How do you cover a greasy patch of protein without stranding the polar groups in and around it? That is the problem at this site on a Vibrionaceae threonine transporter (the sequence may be just one domain), where leucines and aromatic rings lie among charged side chains and exposed backbone. Every shift in binding described here, like every structure, comes from computation and not from experiment.

The target sequence: MDEKVTDHVYKTFNSSLEAGVRVLCILEALSPAGLDFEELTKSDYVLVNSYDFGGPKSLHPKLPNRKGELVTRRENIREGLELMRRFGLVKVKLSQDGAVYYTTDKTKPYLKLMIVTYSKDLQEIALWLSKEIKANSFNWVDDLLKQVAYS

The starting 90-residue minibinder: MKKIEEMTPEELKEEIEKLNIDELLEFHIKMWNAFEGGKGYNPFLFSKEIKKIKGDEKKEKVRRFEQFKAFQKIFEEVLRKKLKEELKKQ

A model of the two together, with the target as the first chain:
Amino acid sequence: MDEKVTDHVYKTFNSSLEAGVRVLCILEALSPAGLDFEELTKSDYVLVNSYDFGGPKSLHPKLPNRKGELVTRRENIREGLELMRRFGLVKVKLSQDGAVYYTTDKTKPYLKLMIVTYSKDLQEIALWLSKEIKANSFNWVDDLLKQVAYS
Amino acid sequence: MKKIEEMTPEELKEEIEKLNIDELLEFHIKMWNAFEGGKGYNPFLFSKEIKKIKGDEKKEKVRRFEQFKAFQKIFEEVLRKKLKEELKKQ
Repeated sequence: MDEKVTDHVYKTFNSSLEAGVRVLCILEALSPAGLDFEELTKSDYVLVNSYDFGGPKSLHPKLPNRKGELVTRRENIREGLELMRRFGLVKVKLSQDGAVYYTTDKTKPYLKLMIVTYSKDLQEIALWLSKEIKANSFNWVDDLLKQVAYS
Repeated sequence: MKKIEEMTPEELKEEIEKLNIDELLEFHIKMWNAFEGGKGYNPFLFSKEIKKIKGDEKKEKVRRFEQFKAFQKIFEEVLRKKLKEELKKQ
């Protein structure tokens, strides 16, 4: 894989709405449970690199600068969450432990209307991710990211 | 209505500026489906297998990828503007 050429293209074209759709897939797969912002950021990283973490084949190519990728993804995820909240596709519940994000009654119907193969592949990977989290708690995600030598 | 993938960026902007928030959500679904969520045109297509694609087919895949990304950007700009307008009404 030509990592330098690939890196240039990916930095230029990742949008907040695309990140929003991925976050919806993650939250829908975990429904009725929710995740806070940091958990969503980490889950999105595992989702797009799923093959590296023992899951289904990844939908995004491996990037050489993983620390820079995490920083850029945080901003897109933050904006994507806000857009999805404004659409009524995500709600937030405030607790003593902070803000936790959940699906709404509109989330599942919205995702069903996204009928292309890519959307189905996203939902399949999100299902795998959710099964691992339910079985092993969110610490499983934290441990994976530690073992790939970053954070 | 003209197919989304056949619109110019300016035709797209004119079309979506007419829409309210709920209609924009519906439009985004159509746009996502028209471009297959970007899957068929994402950067993974620059793998070794894509390097074997010649001439016009490669140019078209790159063009569709660039078009999808430009359209997403325009859509996000219009959406942010309309959300600001909704907040002012409150």

The binder meets the target mainly through helices 2 and 4 and a loop following helix 2. Each step is compared with the parent sequence, meaning the best design so far.

The first step changes glutamine 72 to threonine in helix 4, and interaction with the target is predicted to be strongly favoured. Glutamine grazes target Ser15, Leu17 and Glu18, threonine only Ser15, while binder Trp32 gains contact with target Leu122. Perhaps a shorter side chain lets the binder settle better. Thr72 is carried forward.

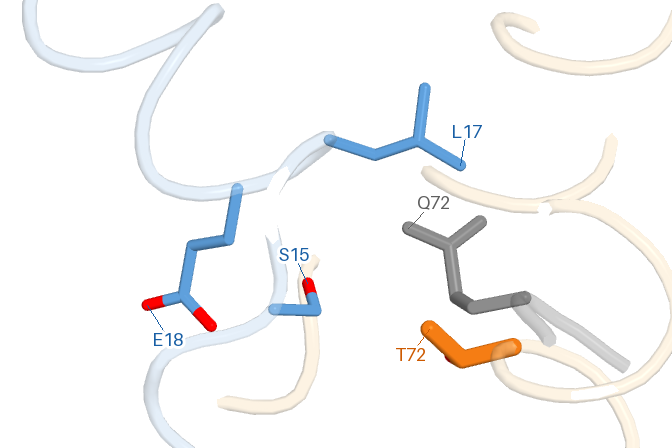
Glutamine 72 to threonine, with the old side chain gray, the new one orange, and target Ser15, Leu17 and Glu18 blue. Dashes in these pictures mark polar contacts in a single prediction; only those that persist from model to model count as bonds in the text.

Think of leucine 25 to lysine in helix 2, together with phenylalanine 44 to serine in the loop, as a predicted upgrade to binding. Lysine's long hydrocarbon stem can stand in for leucine against target Phe87 and Tyr110, and its backbone adds a hydrogen bond to Tyr110. Serine trades the ring's contact with target Phe13 for hydrogen bonds to that residue's backbone and to Asn14. Both replacements are kept, though neither can be credited alone.

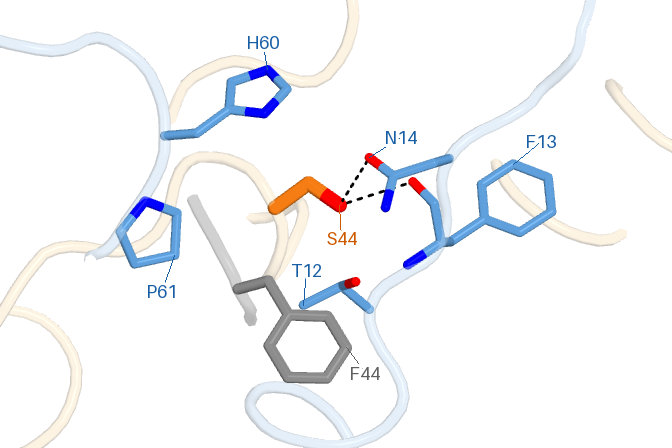
Phenylalanine 44 to serine near target Phe13, Asn14 and Pro61, with the old binder laid onto the new pose.

With glutamate 26 to phenylalanine in helix 2 and phenylalanine 65 to leucine in helix 4, computed binding comes out about equal to the parent's. Glu26 has no steady partner, and the new ring only skims target Leu113. Leu65 gives up the contact with target Phe13. The effects may be small or may cancel, and neither replacement is kept.

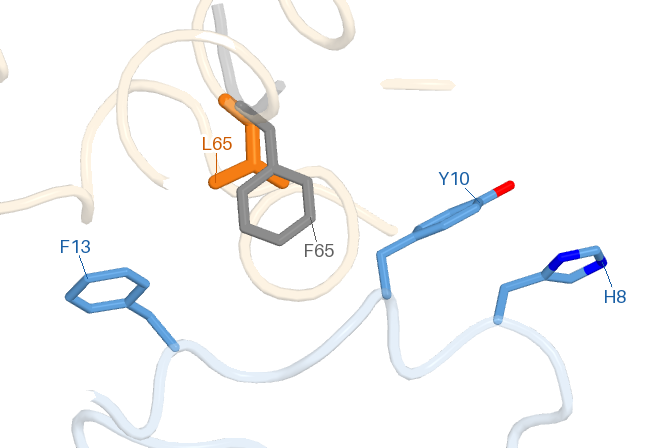
Phenylalanine 65 to leucine, with target His8, Tyr10 and Phe13.

Under the leucine 83 to isoleucine variant, in binder helix 4, interaction is predicted to be favoured. Both isomers rest against target Arg86, so the local contact doesn't explain the gain. Binder Phe75 picks up target Phe87 while some other contacts lapse, which may reflect a small shift of the helix. Ile83 joins the parent sequence.

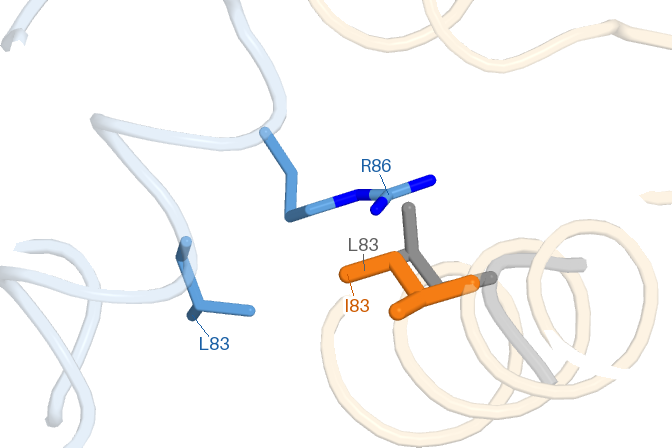
Binder leucine 83 to isoleucine, beside the target's Leu83 and Arg86.

Think of leucine 45 to methionine, in the loop, as neutral for predicted binding. Leucine leans on target His60, whereas the more flexible methionine just brushes Leu59, so the His60 contact seems dispensable. Leu45 stays.

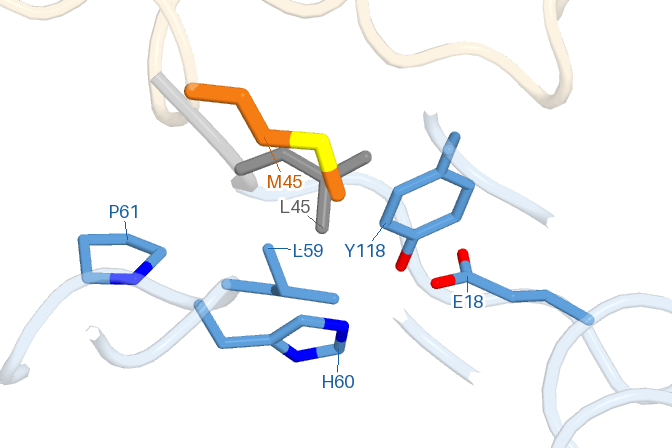
Leucine 45 to methionine, with target Leu59, His60 and Pro61.

With threonine 72 to asparagine, modelled binding comes out level with the parent's. Threonine by now lies against target Phe13; asparagine instead meets Leu17 and hydrogen-bonds to Glu18, while binder Trp32 loses target Leu122. Both residues are shorter than glutamine, so size may matter more here than any particular partner. Thr72 remains.

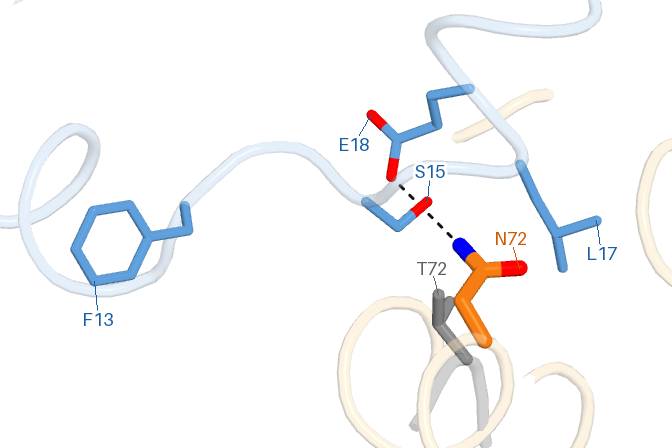
Threonine 72 to asparagine, with target Phe13, Leu17 and Glu18.

Changing glutamate 36 to valine, in the loop, is expected to leave the interaction essentially unaffected. Valine keeps glutamate's contact with target Val116 and adds Tyr118, but binder Lys39 loses both that ring and its salt bridge to target Asp121. It looks like an even trade, and the parent sequence stands.

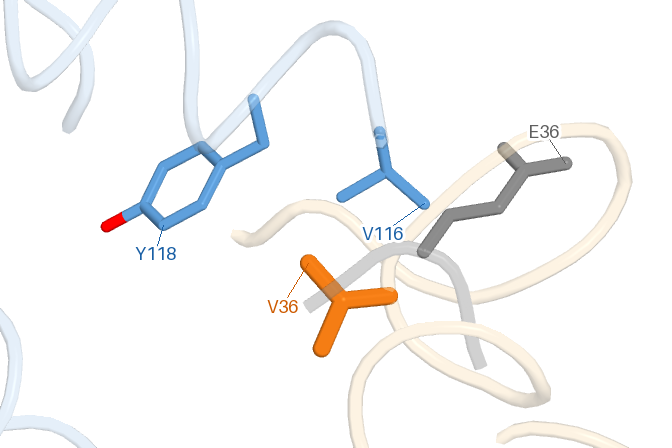
Glutamate 36 to valine, with target Val116 and Tyr118.

Think of leucine 79 to arginine, in helix 4, as a predicted downgrade. Leucine nestles against target Leu83 and Phe87. Arginine keeps the former, hydrogen-bonds to target Ser16 and forms a salt bridge with target Glu79, but leaves Phe87. The new polar bonds probably fail to repay the lost hydrophobic contact and the cost of stripping water from a charge. Leu79 is retained.

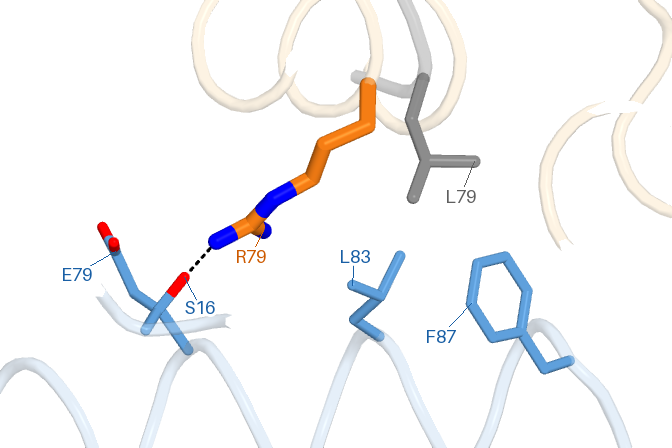
Binder leucine 79 to arginine, with target Ser16, Glu79, Leu83 and Phe87.

With lysine 69 to phenylalanine, also in helix 4, predicted binding comes out weaker than for the parent sequence. Lysine lies along target Phe13, while the ring only grazes Thr12, and binder Phe65 loses Phe13 too. A flexible chain may fit this cluster better than a rigid ring, so extra hydrophobicity buys nothing. The replacement is dropped.

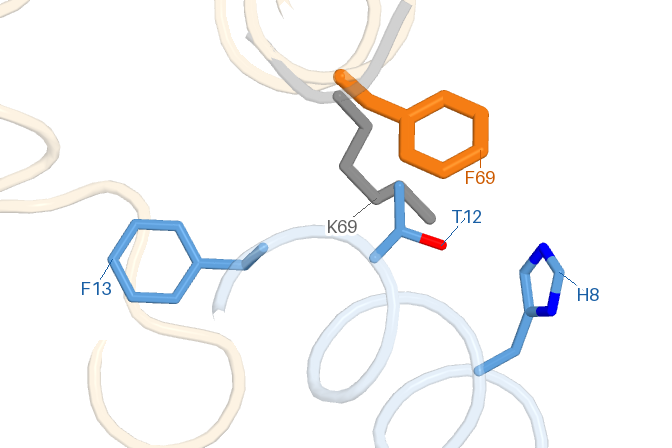
Lysine 69 to phenylalanine, with target His8, Thr12 and Phe13.

Under the leucine 87 to phenylalanine variant, near the end of binder helix 4, the computed interaction is about the same. Leucine touches target Arg86 and phenylalanine finds no steady partner, suggesting that this peripheral contact contributes little. Leu87 stays.

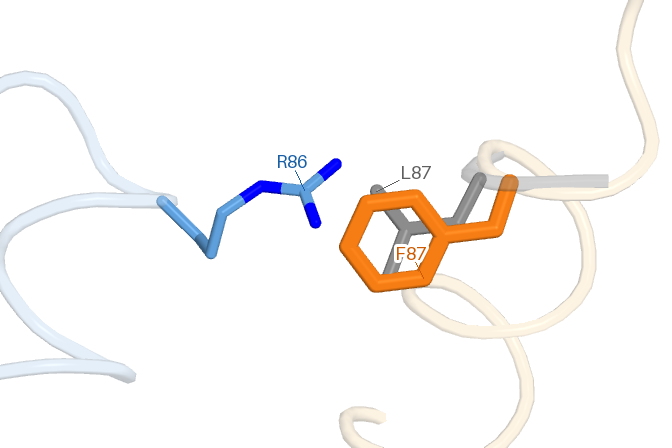
Binder leucine 87 to phenylalanine, with target Arg86.

Think of asparagine 33 to tyrosine, in helix 2, as a large downgrade to predicted binding. The compact amide hydrogen-bonds to the backbone of target Leu113 and Ile115. Tyrosine keeps the Ile115 bond and contact with Val116, but loses the Leu113 bond. Its bulk probably also disturbs neighbouring binder Trp32, which loses target Leu122 and its hydrogen bond to Ser119. Asn33 is retained.

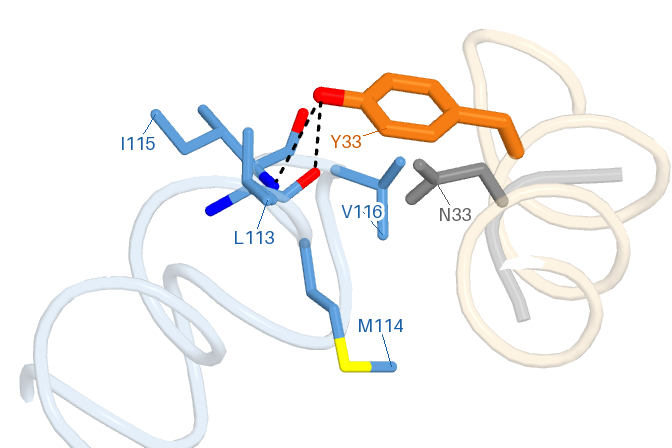
Asparagine 33 to tyrosine, with target Leu113, Met114, Ile115 and Val116.

With lysine 39 to arginine, in the loop, modelled binding comes out about equal to the parent's. Each offers a long stem to target Tyr118 and a positive charge to Asp121, so they appear to do the same job. The parent sequence keeps lysine.

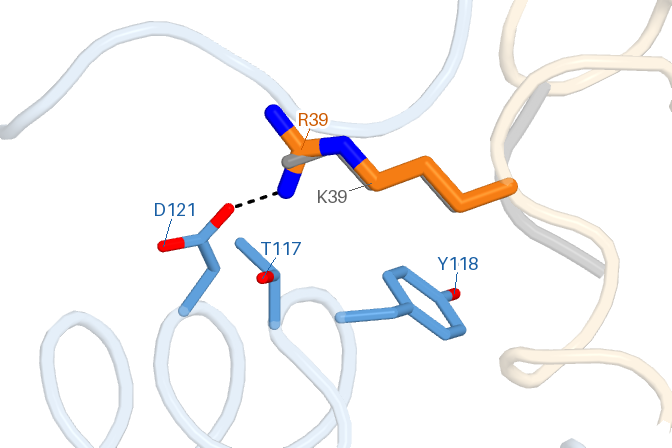
Lysine 39 to arginine, with target Tyr118 and Asp121.

When a step combines lysine 25 to phenylalanine with histidine 28 to tryptophan, both in helix 2, interaction is predicted to be disfavoured. Phe25 touches the same target residues as lysine: Phe87, Leu89 and Tyr110. Trp28 still meets target Leu17 but lacks histidine's hydrogen bond to Tyr110. That loss is a plausible cause, although either replacement could be responsible. Neither is kept.

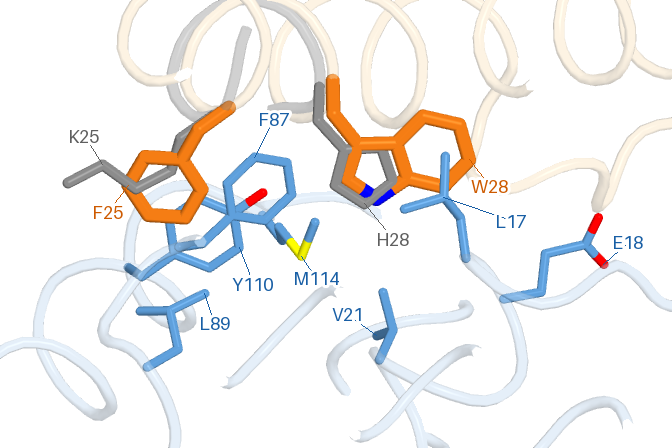
Lysine 25 to phenylalanine and histidine 28 to tryptophan, with target Leu17, Phe87, Leu89 and Tyr110.

Think of glutamate 76 to aspartate plus isoleucine 83 to valine, both in helix 4, as a downgrade to computed binding. Glutamate hydrogen-bonds to the backbone of target Ser16 and Leu17. Aspartate, a carbon shorter, loses those bonds and merely skims target Asn14 and Leu83. Valine still contacts target Arg86, so lost reach at position 76 is the likelier explanation, though the step doesn't isolate it. Both are discarded.

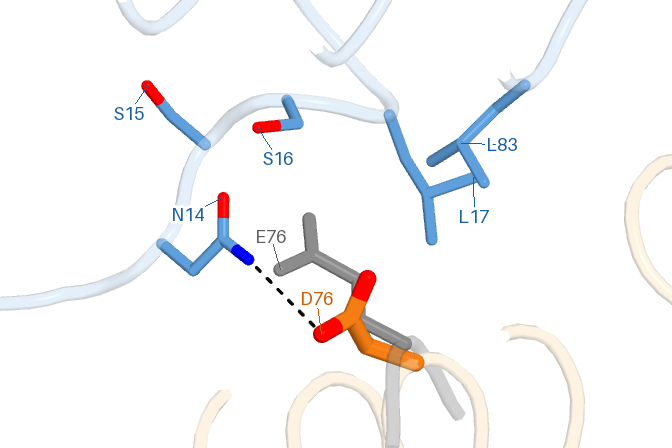
Glutamate 76 to aspartate, with target Asn14, Ser16, Leu17 and Leu83.

With histidine 28 to lysine and leucine 79 to tyrosine, predicted binding comes out far weaker than for the parent sequence. In the parent, His28 engages target Leu17 and Tyr110, and Leu79 covers target Leu83 and Phe87. The variant cannot be placed reliably, so its contacts are unknown. Adding charge and bulk over this hydrophobic patch may be too disruptive, and the parent stands.

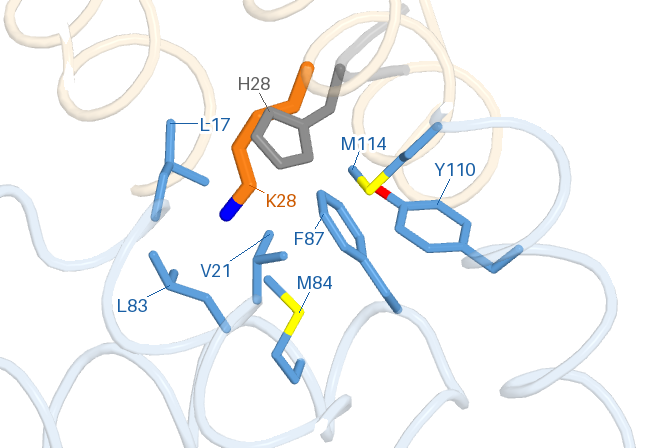
Histidine 28 to lysine near target Leu17, Phe87 and Tyr110, with the variant laid onto the earlier design's pose.

Under the glutamate 86 to tryptophan variant, in helix 4, interaction is expected to be largely unaffected. Glutamate has no lasting target contact and the indole only brushes target Arg86, probably burying too little surface to matter. It is not carried forward.

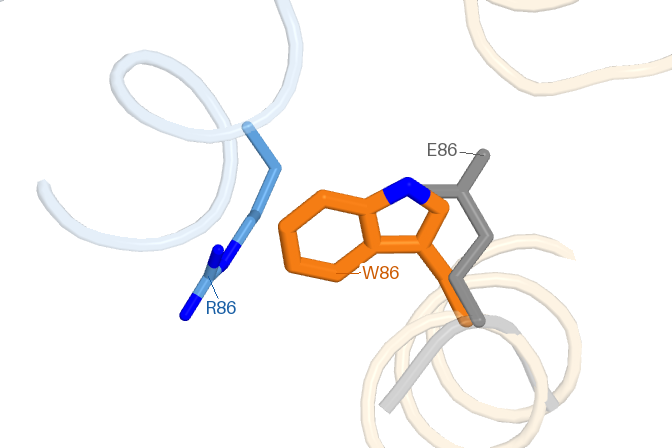
Binder glutamate 86 to tryptophan, with target Arg86.

The best design overall carries Lys25, Ser44, Thr72 and Ile83, and is predicted to bind far better than the start. Its interface is modelled with confidence, although the hydrogen bonds seen earlier for Lys25 and Ser44 no longer appear.

Its sequence: MKKIEEMTPEELKEEIEKLNIDELKEFHIKMWNAFEGGKGYNPSLFSKEIKKIKGDEKKEKVRRFEQFKAFTKIFEEVLRKKIKEELKKQ

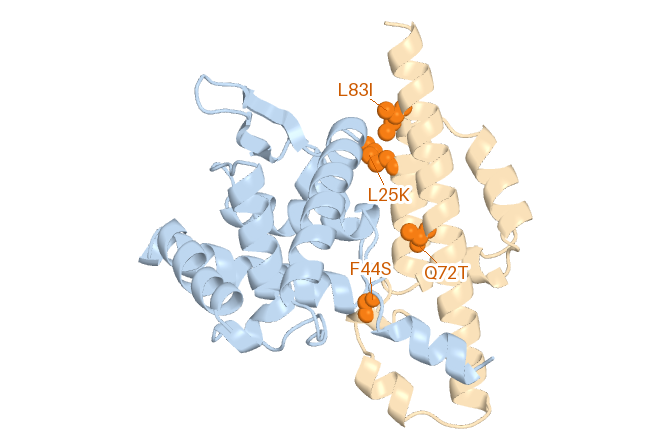
The whole final complex, with the target pale blue, the binder pale orange and side chains that differ from the start as orange spheres.

So what does this target want? The predictions favour hydrophobic cover from binder Ile21, Ile29, Trp32, Phe75 and Leu79 across target Leu17, Phe87, Tyr110 and their neighbours. They pair it with polar groups of suitable reach: binder Asn33 and Glu76 for the target backbone, and His28 for target Tyr110. They also favour a short side chain at binder position 72, isoleucine at 83, lysine at 69, either lysine or arginine at 39, and Lys25 with Ser44 as a pair.

The same predictions argue against aromatic bulk at binder positions 33 and 69 and against arginine at 79. Less certainly, since those replacements came in pairs, they warn against replacing His28 or shortening Glu76. Large rings at the margins, at binder positions 86 and 87, are expected to add little.